# Designing a minibinder against a bacterial putative acetyltransferase

The target is a putative acetyltransferase from bacteria.

Target sequence: MEIADYDLVIDLWKSTEGIGLSEADSKENIRFFLERNHGFSLVALKGNKLVGAVLAGHDGRRGYLHHLAVRREHRKEGLGRRLADGCLEKLKLAGIDKCHIFVFRENSVGKEFWSKIGWLIRGDLHIMSKHI

Starting binder sequence: GDEEFEYFKDKLKQIASEFLRGSKNGDEDQQFQAKMLKDNIDDIVEEISSVESLAEIIEVIIEQYSSSDDDALKEFVEKLKDLLEEIKAMQ

Predicted starting complex, target first:
């Protein structure tokens, strides 16, 4: 994924259920994210059409994926799994061997997808946040 | 004490290994799922320091996979339920 993909990527995310967009997803902030996490985020193209996207990065300890999306007409082709696995492979080559995602509790479709590819909900942890 | 905690961790890892072996007759997606689940469980149990945390993880895994149509995954969930009952009986 390069910043030139942004307009197509943001349109895909806006049309995908379960993706929470915020100011962190502005073009300027995505540019900052891609520059800091160069080479981890992926897009999927069919011809000239962007049909899938995922953000990926790490903090030197853990990898994170955000906003995995596949266009409805291209689902059930294994594309979501291939995008996630591609990011995990890049993270592993960078020395990162554990990766996290955040899934809204009400996003049953997202939870089912990640469950089918063997990701686990952590029942022993809380996420705690503070605005700074 | 510590011997009981190690016993329950080992039992969970054994259940995950049995699930992976049982998945060999499934399709590629089922085999991939079982391998990822086994690898994740093996990793996560090394981060756990209490029987309470172990029980909380098991409870959520049961809920996460309770609606499966896959026979190997159904058996995995049933063995997790049995383990959770064993943990609760210890108090």
């Amino acid at each position: 994924m390069e910043i030139a993909d942004y307009d197509l990527v943001i349109d895909l995310w806006k049309s995908t259920e379960g993706i929470g967009l915020s100011e962190a997803d502005s073009k300027e902030n995505i540019r900052f994210f891609l520059e800091r996490n160069h080479g981890f985020s992926l897009v999927a193209l069919k011809g000239n059409k962007l049909v899938g996207a995922v953000l990926a990065g790490h903090d030197g300890r853990r990898g994170y994926l955000h906003h995995l999306a596949v266009r409805r007409e291209h689902r059930k082709e294994g594309l979501g799994r291939r995008l996630a696995d591609g990011c995990l492979e890049k993270l592993k080559l960078a020395g990162i061997d554990k990766c996290h995602i955040f899934v809204f509790r009400e996003n049953s479709v997202g939870k089912e997808f990640w469950s089918k590819i063997g990701w686990l909900i952590r029942g022993d942890l809380h996420i705690m946040s503070k605005h700074i | 004490g510590d011997e009981e905690f190690e016993y329950f961790k080992d039992k969970l890892k054994q259940i995950a290994s049995e699930f992976l072996r049982g998945s060999k007759n499934g399709d590629e997606d089922q085999q991939f799922q079982a391998k990822m689940l086994k690898d994740n469980i093996d990793d996560i149990v090394e981060e756990i320091s209490s029987v309470e945390s172990l029980a909380e993880i098991i409870e959520v895994i049961i809920e996460q996979y309770s609606s499966s149509d896959d026979d190997a995954l159904k058996e995995f969930v049933e063995k997790l339920k049995d383990l959770l009952e064993e943990i609760k009986a210890m108090q």

All structures and binding outcomes here are computed predictions, and none has been measured.

## Mutant 1

The binder's Asp43, in helix 2, forms a salt bridge with target Lys98, while its Val60, in helix 3, rests against target Ile121 and Gly123. What happens with p.Asp43Tyr and p.Val60Leu?

Prediction: The effect is strongly negative. The mutant cannot be placed reliably on the target, so its contacts are unknown. Losing a charge pair or crowding the target backbone could be responsible. The starting binder remains the working design.

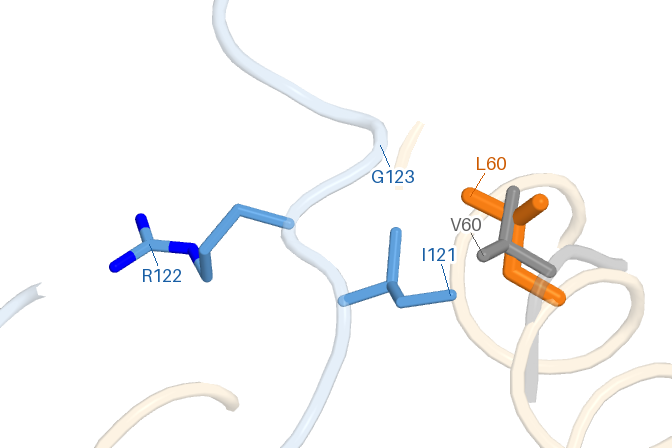
Substitution p.Val60Leu beside target Ile121, Arg122 and Gly123, with the old side chain gray, the new one orange and target residues blue. Throughout, dashed lines are the polar contacts of just the one model drawn; the discussion ignores those that don't recur across predictions.

## Mutant 2

Binder Met36, in helix 2, lies against target Ile117 and Gly118. The binder's loop residue Ile48 grazes target Asp124, and its Glu56, in helix 3, grazes Gly123 and Asp124. How do p.Met36Asn, p.Ile48Leu and p.Glu56Ala fare?

Prediction: Predicted affinity increases, and all three enter the working design. Asn36 keeps the Gly118 contact and hydrogen-bonds to the Ile117 backbone, Leu48 settles against Asp124, and Ala56 stays peripheral. The new bond and the removal of an acid near Asp124 may both help, though their contributions cannot be separated.

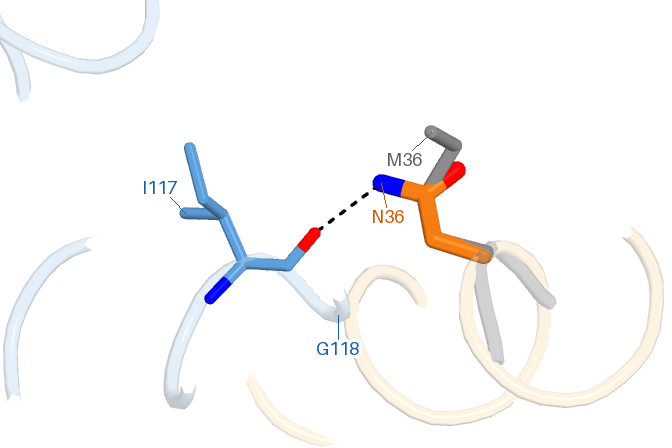
Substitution p.Met36Asn with target Ile117 and Gly118.

## Mutant 3

In binder helix 2, Phe32 covers target Arg81 and Ile117, and Glu47 pairs with target Lys98 and Arg122. What follows from p.Phe32Leu and p.Glu47Asp?

Prediction: This is expected to be a weaker binder and is set aside. Leu32 retains only Arg81, and Asp47 only Lys98. Both side chains are shorter, so lost reach is a plausible cause.

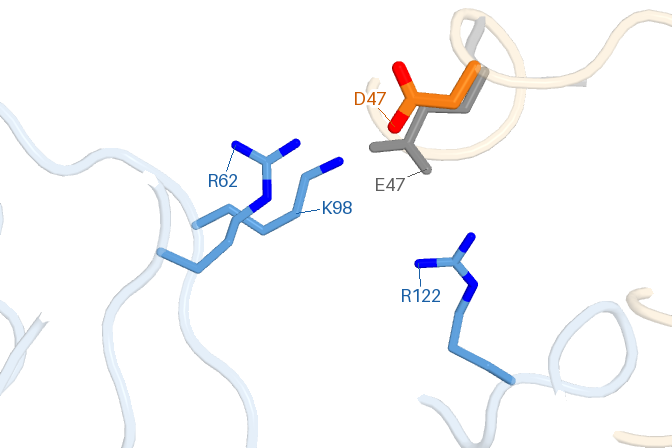
Substitution p.Glu47Asp with target Arg62, Lys98 and Arg122.

## Mutant 4

Binder Phe32 lies against target Arg81 and Ile117, and binder Val60 against target Ile121 and Gly123. What do p.Phe32Tyr and p.Val60Ser do?

Prediction: The predicted effect is positive, and both join the working design. Tyr32 keeps the ring's contacts and adds a hydrogen bond to target Asp85. Ser60 hydrogen-bonds to the backbone of Ile121 and Gly123. Binder Ala56 and Ile57 gain contact with target Asp124 and Arg122, respectively, while binder Leu37 and Asn40 leave target Leu120. Either new hydroxyl, or both, may explain the gain.

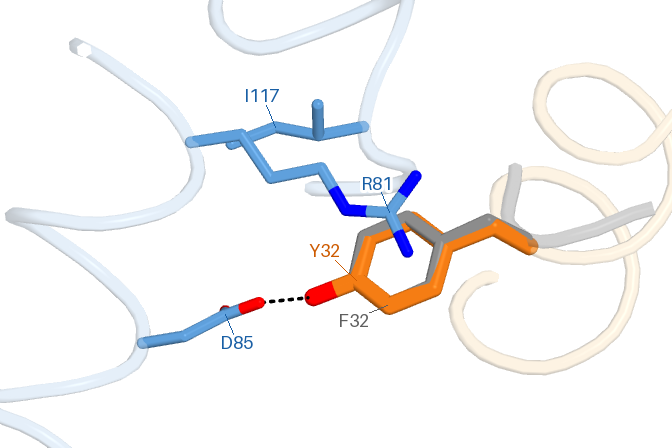
Substitution p.Phe32Tyr with target Arg81, Asp85 and Ile117.

## Mutant 5

Binder Ala56 now sits against Asp124 in a target loop. How does p.Ala56His compare?

Prediction: The substitution is predicted to be tolerated, with little change, and Ala56 stays. Histidine touches the same residue, suggesting that this position has spare room but offers no new partner.

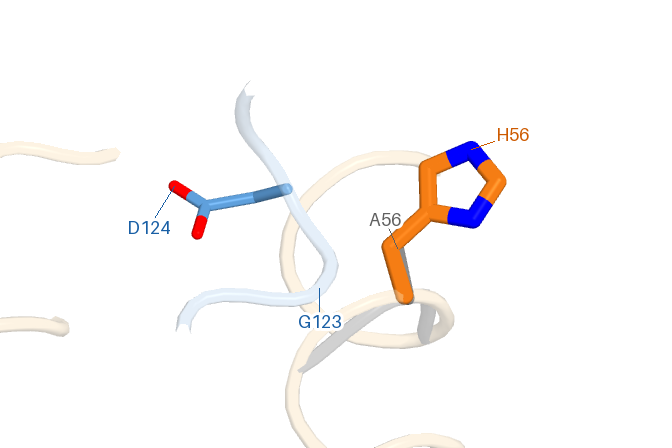
Substitution p.Ala56His with target Gly123 and Asp124.

## Mutant 6

In binder helix 2, Leu37 contacts target Gly118, and Glu47 now forms salt bridges with target Arg62, Lys98 and Arg122. What comes of p.Leu37Lys and p.Glu47Tyr?

Prediction: Predicted affinity decreases sharply, and neither is kept. Lys37 still meets Gly118, but Tyr47 only skims Arg62 and Lys98. Elsewhere, the binder loses its Glu28 salt bridge to target Arg81, its Tyr32 contact with Ile117 and its Gln33 bond to Ser115. Removing the acid from a basic patch is a likely cause, although the lysine may contribute.

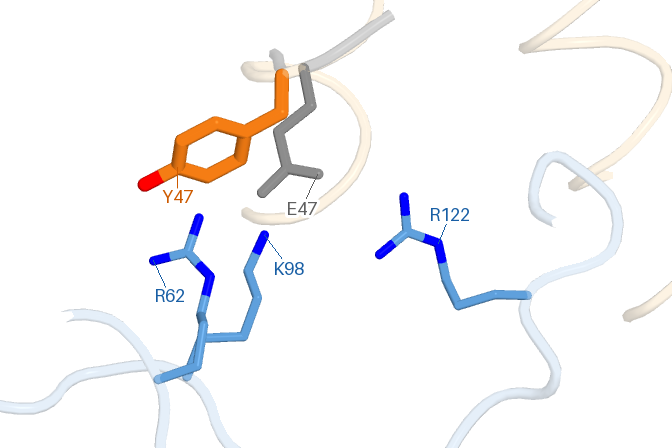
Substitution p.Glu47Tyr with target Arg62, Lys98 and Arg122.

## Mutant 7

Binder Glu18 and Ser23, in helix 1, and Lys88, in helix 4, make no lasting contact with the target. Do p.Glu18Asp, p.Ser23Ala and p.Lys88Arg matter?

Prediction: The predicted effect is neutral, and the working design stands. The replacements also stay clear of the target, as expected for conservative changes outside the interface.

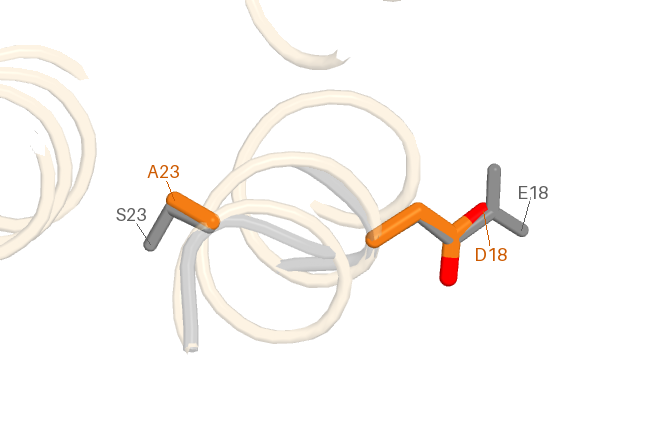
Substitutions p.Glu18Asp and p.Ser23Ala, with no target residue close enough to show.

## Mutant 8

Binder Gln64, in helix 3, lies against target Ser115 and Ile121, hydrogen-bonding to Ser115 and to the backbone of Trp119 and Ile121. What does p.Gln64Arg bring?

Prediction: A weaker binder is expected, so Gln64 stays. Arg64 keeps a bond to Ser115 and pairs with target Glu112, but approaches the positively charged Lys111 and gives up the backbone bonds. Binder Tyr65 also loses its bond to Trp119. The salt bridge apparently cannot replace glutamine's fit to the backbone.

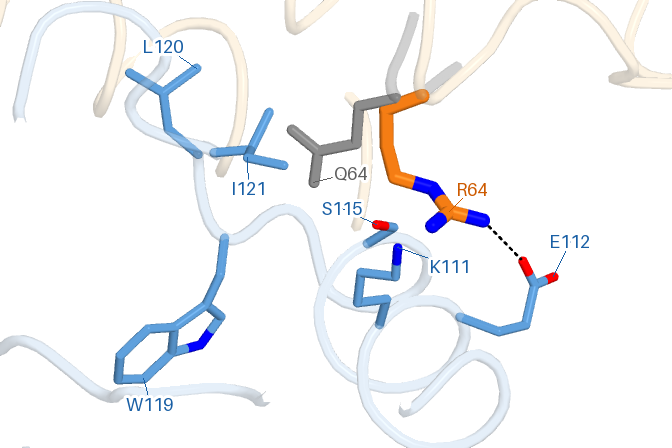
Substitution p.Gln64Arg with target Lys111, Glu112, Ser115 and Trp119 to Ile121.

## Mutant 9

Binder Tyr32 engages target Arg81, Asp85 and Ile117. Binder Leu48 now only brushes target Asp124, while Ala56 rests against it. How do p.Tyr32Ala, p.Leu48Phe and p.Ala56Tyr perform?

Prediction: The combination is predicted to be damaging and is dropped. Ala32 scarcely reaches Arg81, and the binder's Glu28 salt bridge to that residue disappears. Phe48 and Tyr56 both meet Asp124, while binder Ile57 loses it. The added rings probably fail to offset the missing Tyr32, though they could carry a cost themselves.

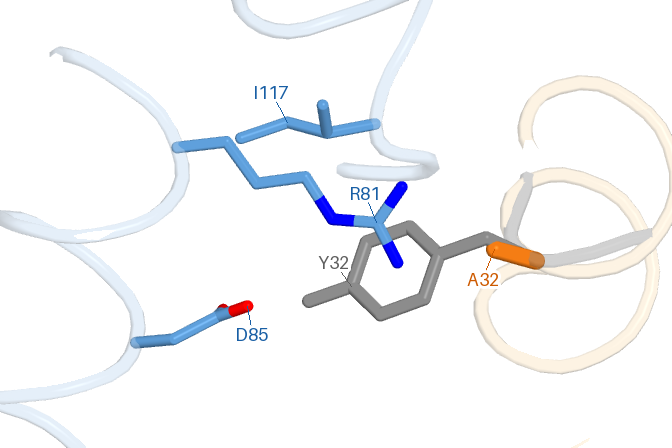
Substitution p.Tyr32Ala with target Arg81, Asp85 and Ile117.

## Mutant 10

Binder Tyr32 hydrogen-bonds to target Asp85. Binder Ile44, in helix 2, contacts target Leu120 and Arg122, and Ile57, in helix 3, contacts Arg122 and Asp124. What results from p.Tyr32Phe, p.Ile44Thr and p.Ile57Arg?

Prediction: The effect is strongly negative, and the working design is unchanged. Phe32 cannot make the Asp85 bond, while Thr44 keeps the same neighbors with less nonpolar surface. Arg57 reaches Leu120 and pairs with Asp124, but brings positive charge beside Arg122. The binder also loses salt bridges from Glu28 to Arg81 and Glu47 to Arg62. Any of the substitutions could contribute.

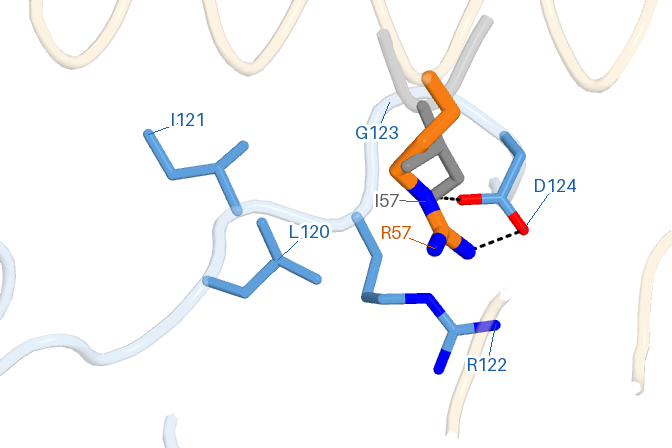
Substitution p.Ile57Arg with target Leu120 to Asp124.

## Mutant 11

Binder Gln64 hydrogen-bonds to target Ser115, Trp119 and Ile121. What is the effect of p.Gln64Ala?

Prediction: Predicted affinity decreases, and glutamine is retained. Ala64 makes only glancing contact with Ser115 and Ile121, and binder Ser60 loses its bond to Ile121. With no charge introduced here, the result points to the value of glutamine's reach and amide group.

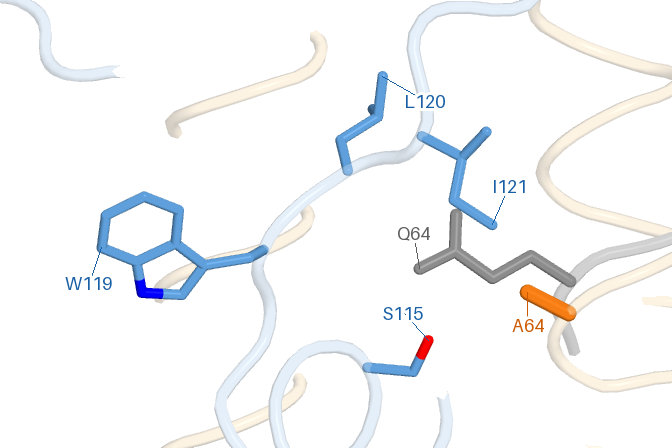
Substitution p.Gln64Ala with target Ser115 and Trp119 to Ile121.

## Mutant 12

Binder Gln33, in helix 2, bonds to the target's Ser115 backbone and leans on Lys116. In binder helix 3, Ser53 grazes target Asp124, and Ile57 contacts Arg122 and Asp124. Where do p.Gln33Leu, p.Ser53Tyr and p.Ile57Met lead?

Prediction: Expected binding is about the same, and none is adopted. Leu33 keeps only Lys116, Tyr53 meets Asp124, and Met57 trades Asp124 for Leu120. Binder Leu37 and Asn40 regain Leu120, while Asn36 loses Ile117 and Gly118, and Ala56 loses Asp124. Gains and losses may cancel.

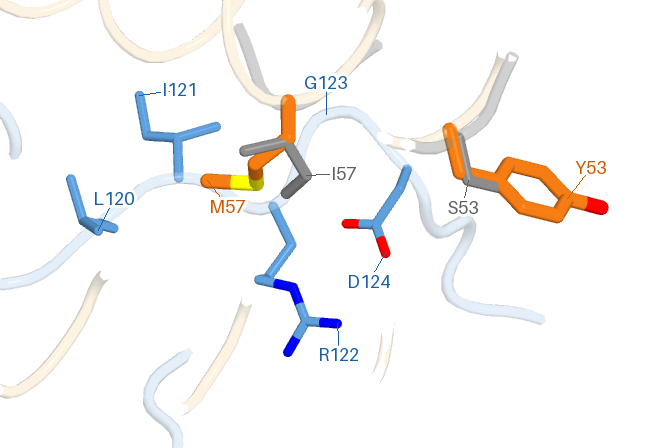
Substitutions p.Ile57Met and p.Ser53Tyr with target Leu120 to Asp124.

## Mutant 13

Binder Ile57 lies against target Arg122 and Asp124. What does shortening it with p.Ile57Val do?

Prediction: Predicted affinity is essentially unchanged, and Ile57 stays. Val57 keeps Asp124 but no longer reaches Arg122, suggesting that the latter contact adds little.

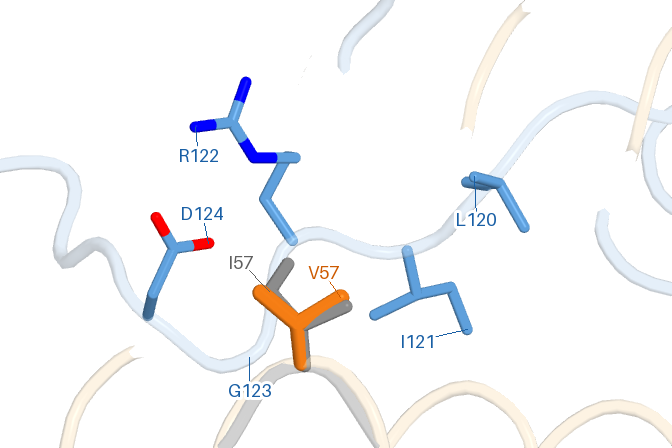
Substitution p.Ile57Val with target Leu120 to Asp124.

## Mutant 14

Binder Leu37 contacts Gly118 in a target loop. How does its isomer fare in p.Leu37Ile?

Prediction: The substitution is predicted to be advantageous and enters the working design. Ile37 reaches both Gly118 and Leu120. Binder Asn40 also regains Leu120, although Tyr65 loses its bond to the target's Trp119 backbone. Branching closer to the helix probably gives a better nonpolar fit against Leu120.

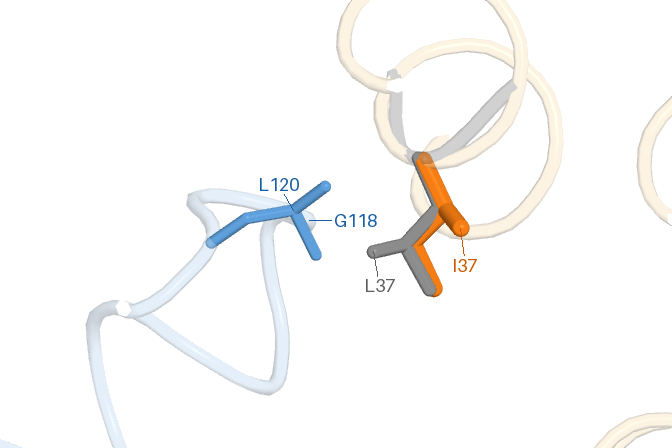
Substitution p.Leu37Ile with target Gly118 and Leu120.

## Mutant 15

Binder Ile37 rests on target Gly118 and Leu120, while binder Gln64 bonds to target Ser115, Trp119 and Ile121. What happens with p.Ile37Met and p.Gln64Thr?

Prediction: This mutant is expected to be a much weaker binder and is discarded. Met37 keeps both neighbors, but Thr64 hardly reaches Ser115 and Ile121. Binder Ile44 and Ile61 lose target Leu120 as Ile41 gains it, and Ser60 loses its bond to Gly123. Threonine seems too short to replace glutamine, though methionine may share responsibility.

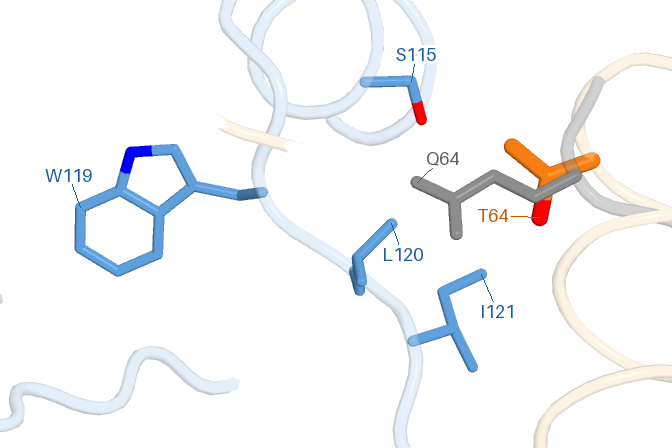
Substitution p.Gln64Thr with target Ser115 and Trp119 to Ile121.

## Mutant 16

Binder Asn36 bonds to the target's Ile117 backbone, and binder Gln64 to target Ser115, Trp119 and Ile121. What follows from the nonpolar replacements p.Asn36Ile and p.Gln64Met?

Prediction: The predicted effect is negative, and neither is kept. Ile36 touches Gly118, and Met64 lies against Ser115, Leu120 and Ile121, but both lose their hydrogen bonds. Binder Ser60 also loses its bond to Gly123. Filling the space apparently does not replace the amides' polar interactions.

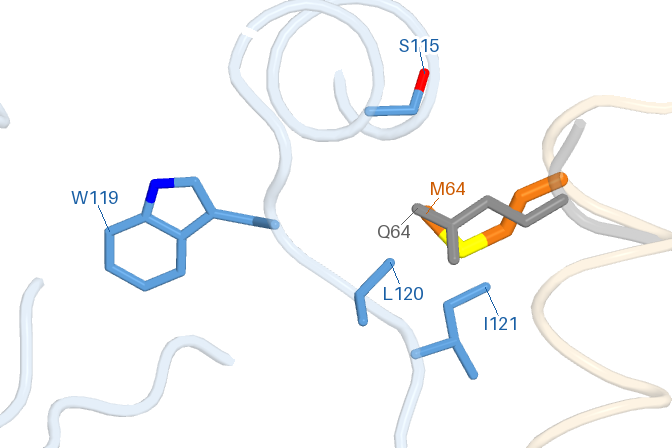
Substitution p.Gln64Met with target Ser115 and Trp119 to Ile121.

## The final design and what the target wants

The best design is mutant 14, which carries p.Phe32Tyr, p.Met36Asn, p.Leu37Ile, p.Ile48Leu, p.Glu56Ala and p.Val60Ser. It is expected to be a much stronger binder than the starting design, and its interface is predicted with confidence.

Final binder sequence: GDEEFEYFKDKLKQIASEFLRGSKNGDEDQQYQAKNIKDNIDDIVEELSSVESLAAIIESIIEQYSSSDDDALKEFVEKLKDLLEEIKAMQ

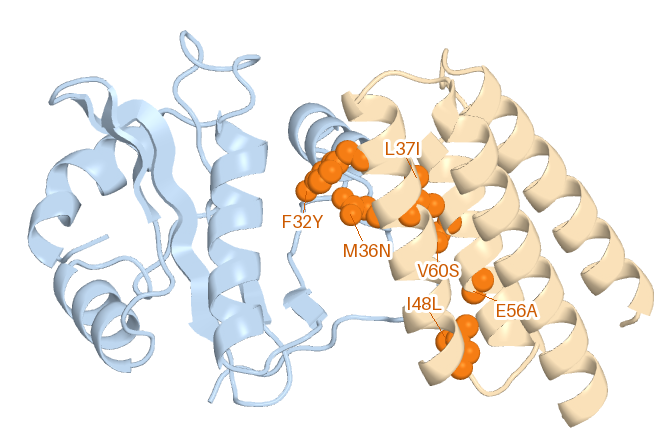
The whole final complex, with the target pale blue, the binder pale orange and side chains that differ from the start as orange spheres.

The predictions favor binder helices 2 and 3 lying along the target from Ser115 to Asp124, with polar side chains meeting its backbone. Binder Gln64 has the clearest support, since every mutant replacing it is predicted to bind more weakly. Asn36 and a small hydroxyl-bearing Ser60 fit the same pattern, though neither was tested alone. Gln33, Asn40 and Tyr65 add further backbone bonds.

Around target Leu120, the predictions favor nonpolar binder residues, particularly Ile37, accompanied by Ile44 and Ile61. On the flanks, they favor binder Tyr32 beside target Arg81, Asp85 and Ile117, and acids facing basic residues: binder Asp29 at Arg81, Asp43 at Lys98, and the longer Glu47 among Arg62, Lys98 and Arg122.

Binder positions 56 and 57 accept histidine and valine, respectively, without predicted gain. The predictions argue against replacing Gln64 and, less directly because those substitutions came in groups, against shrinking position 32, enlarging position 60, removing the acids at 43 and 47, or placing positive charge beside target Arg122.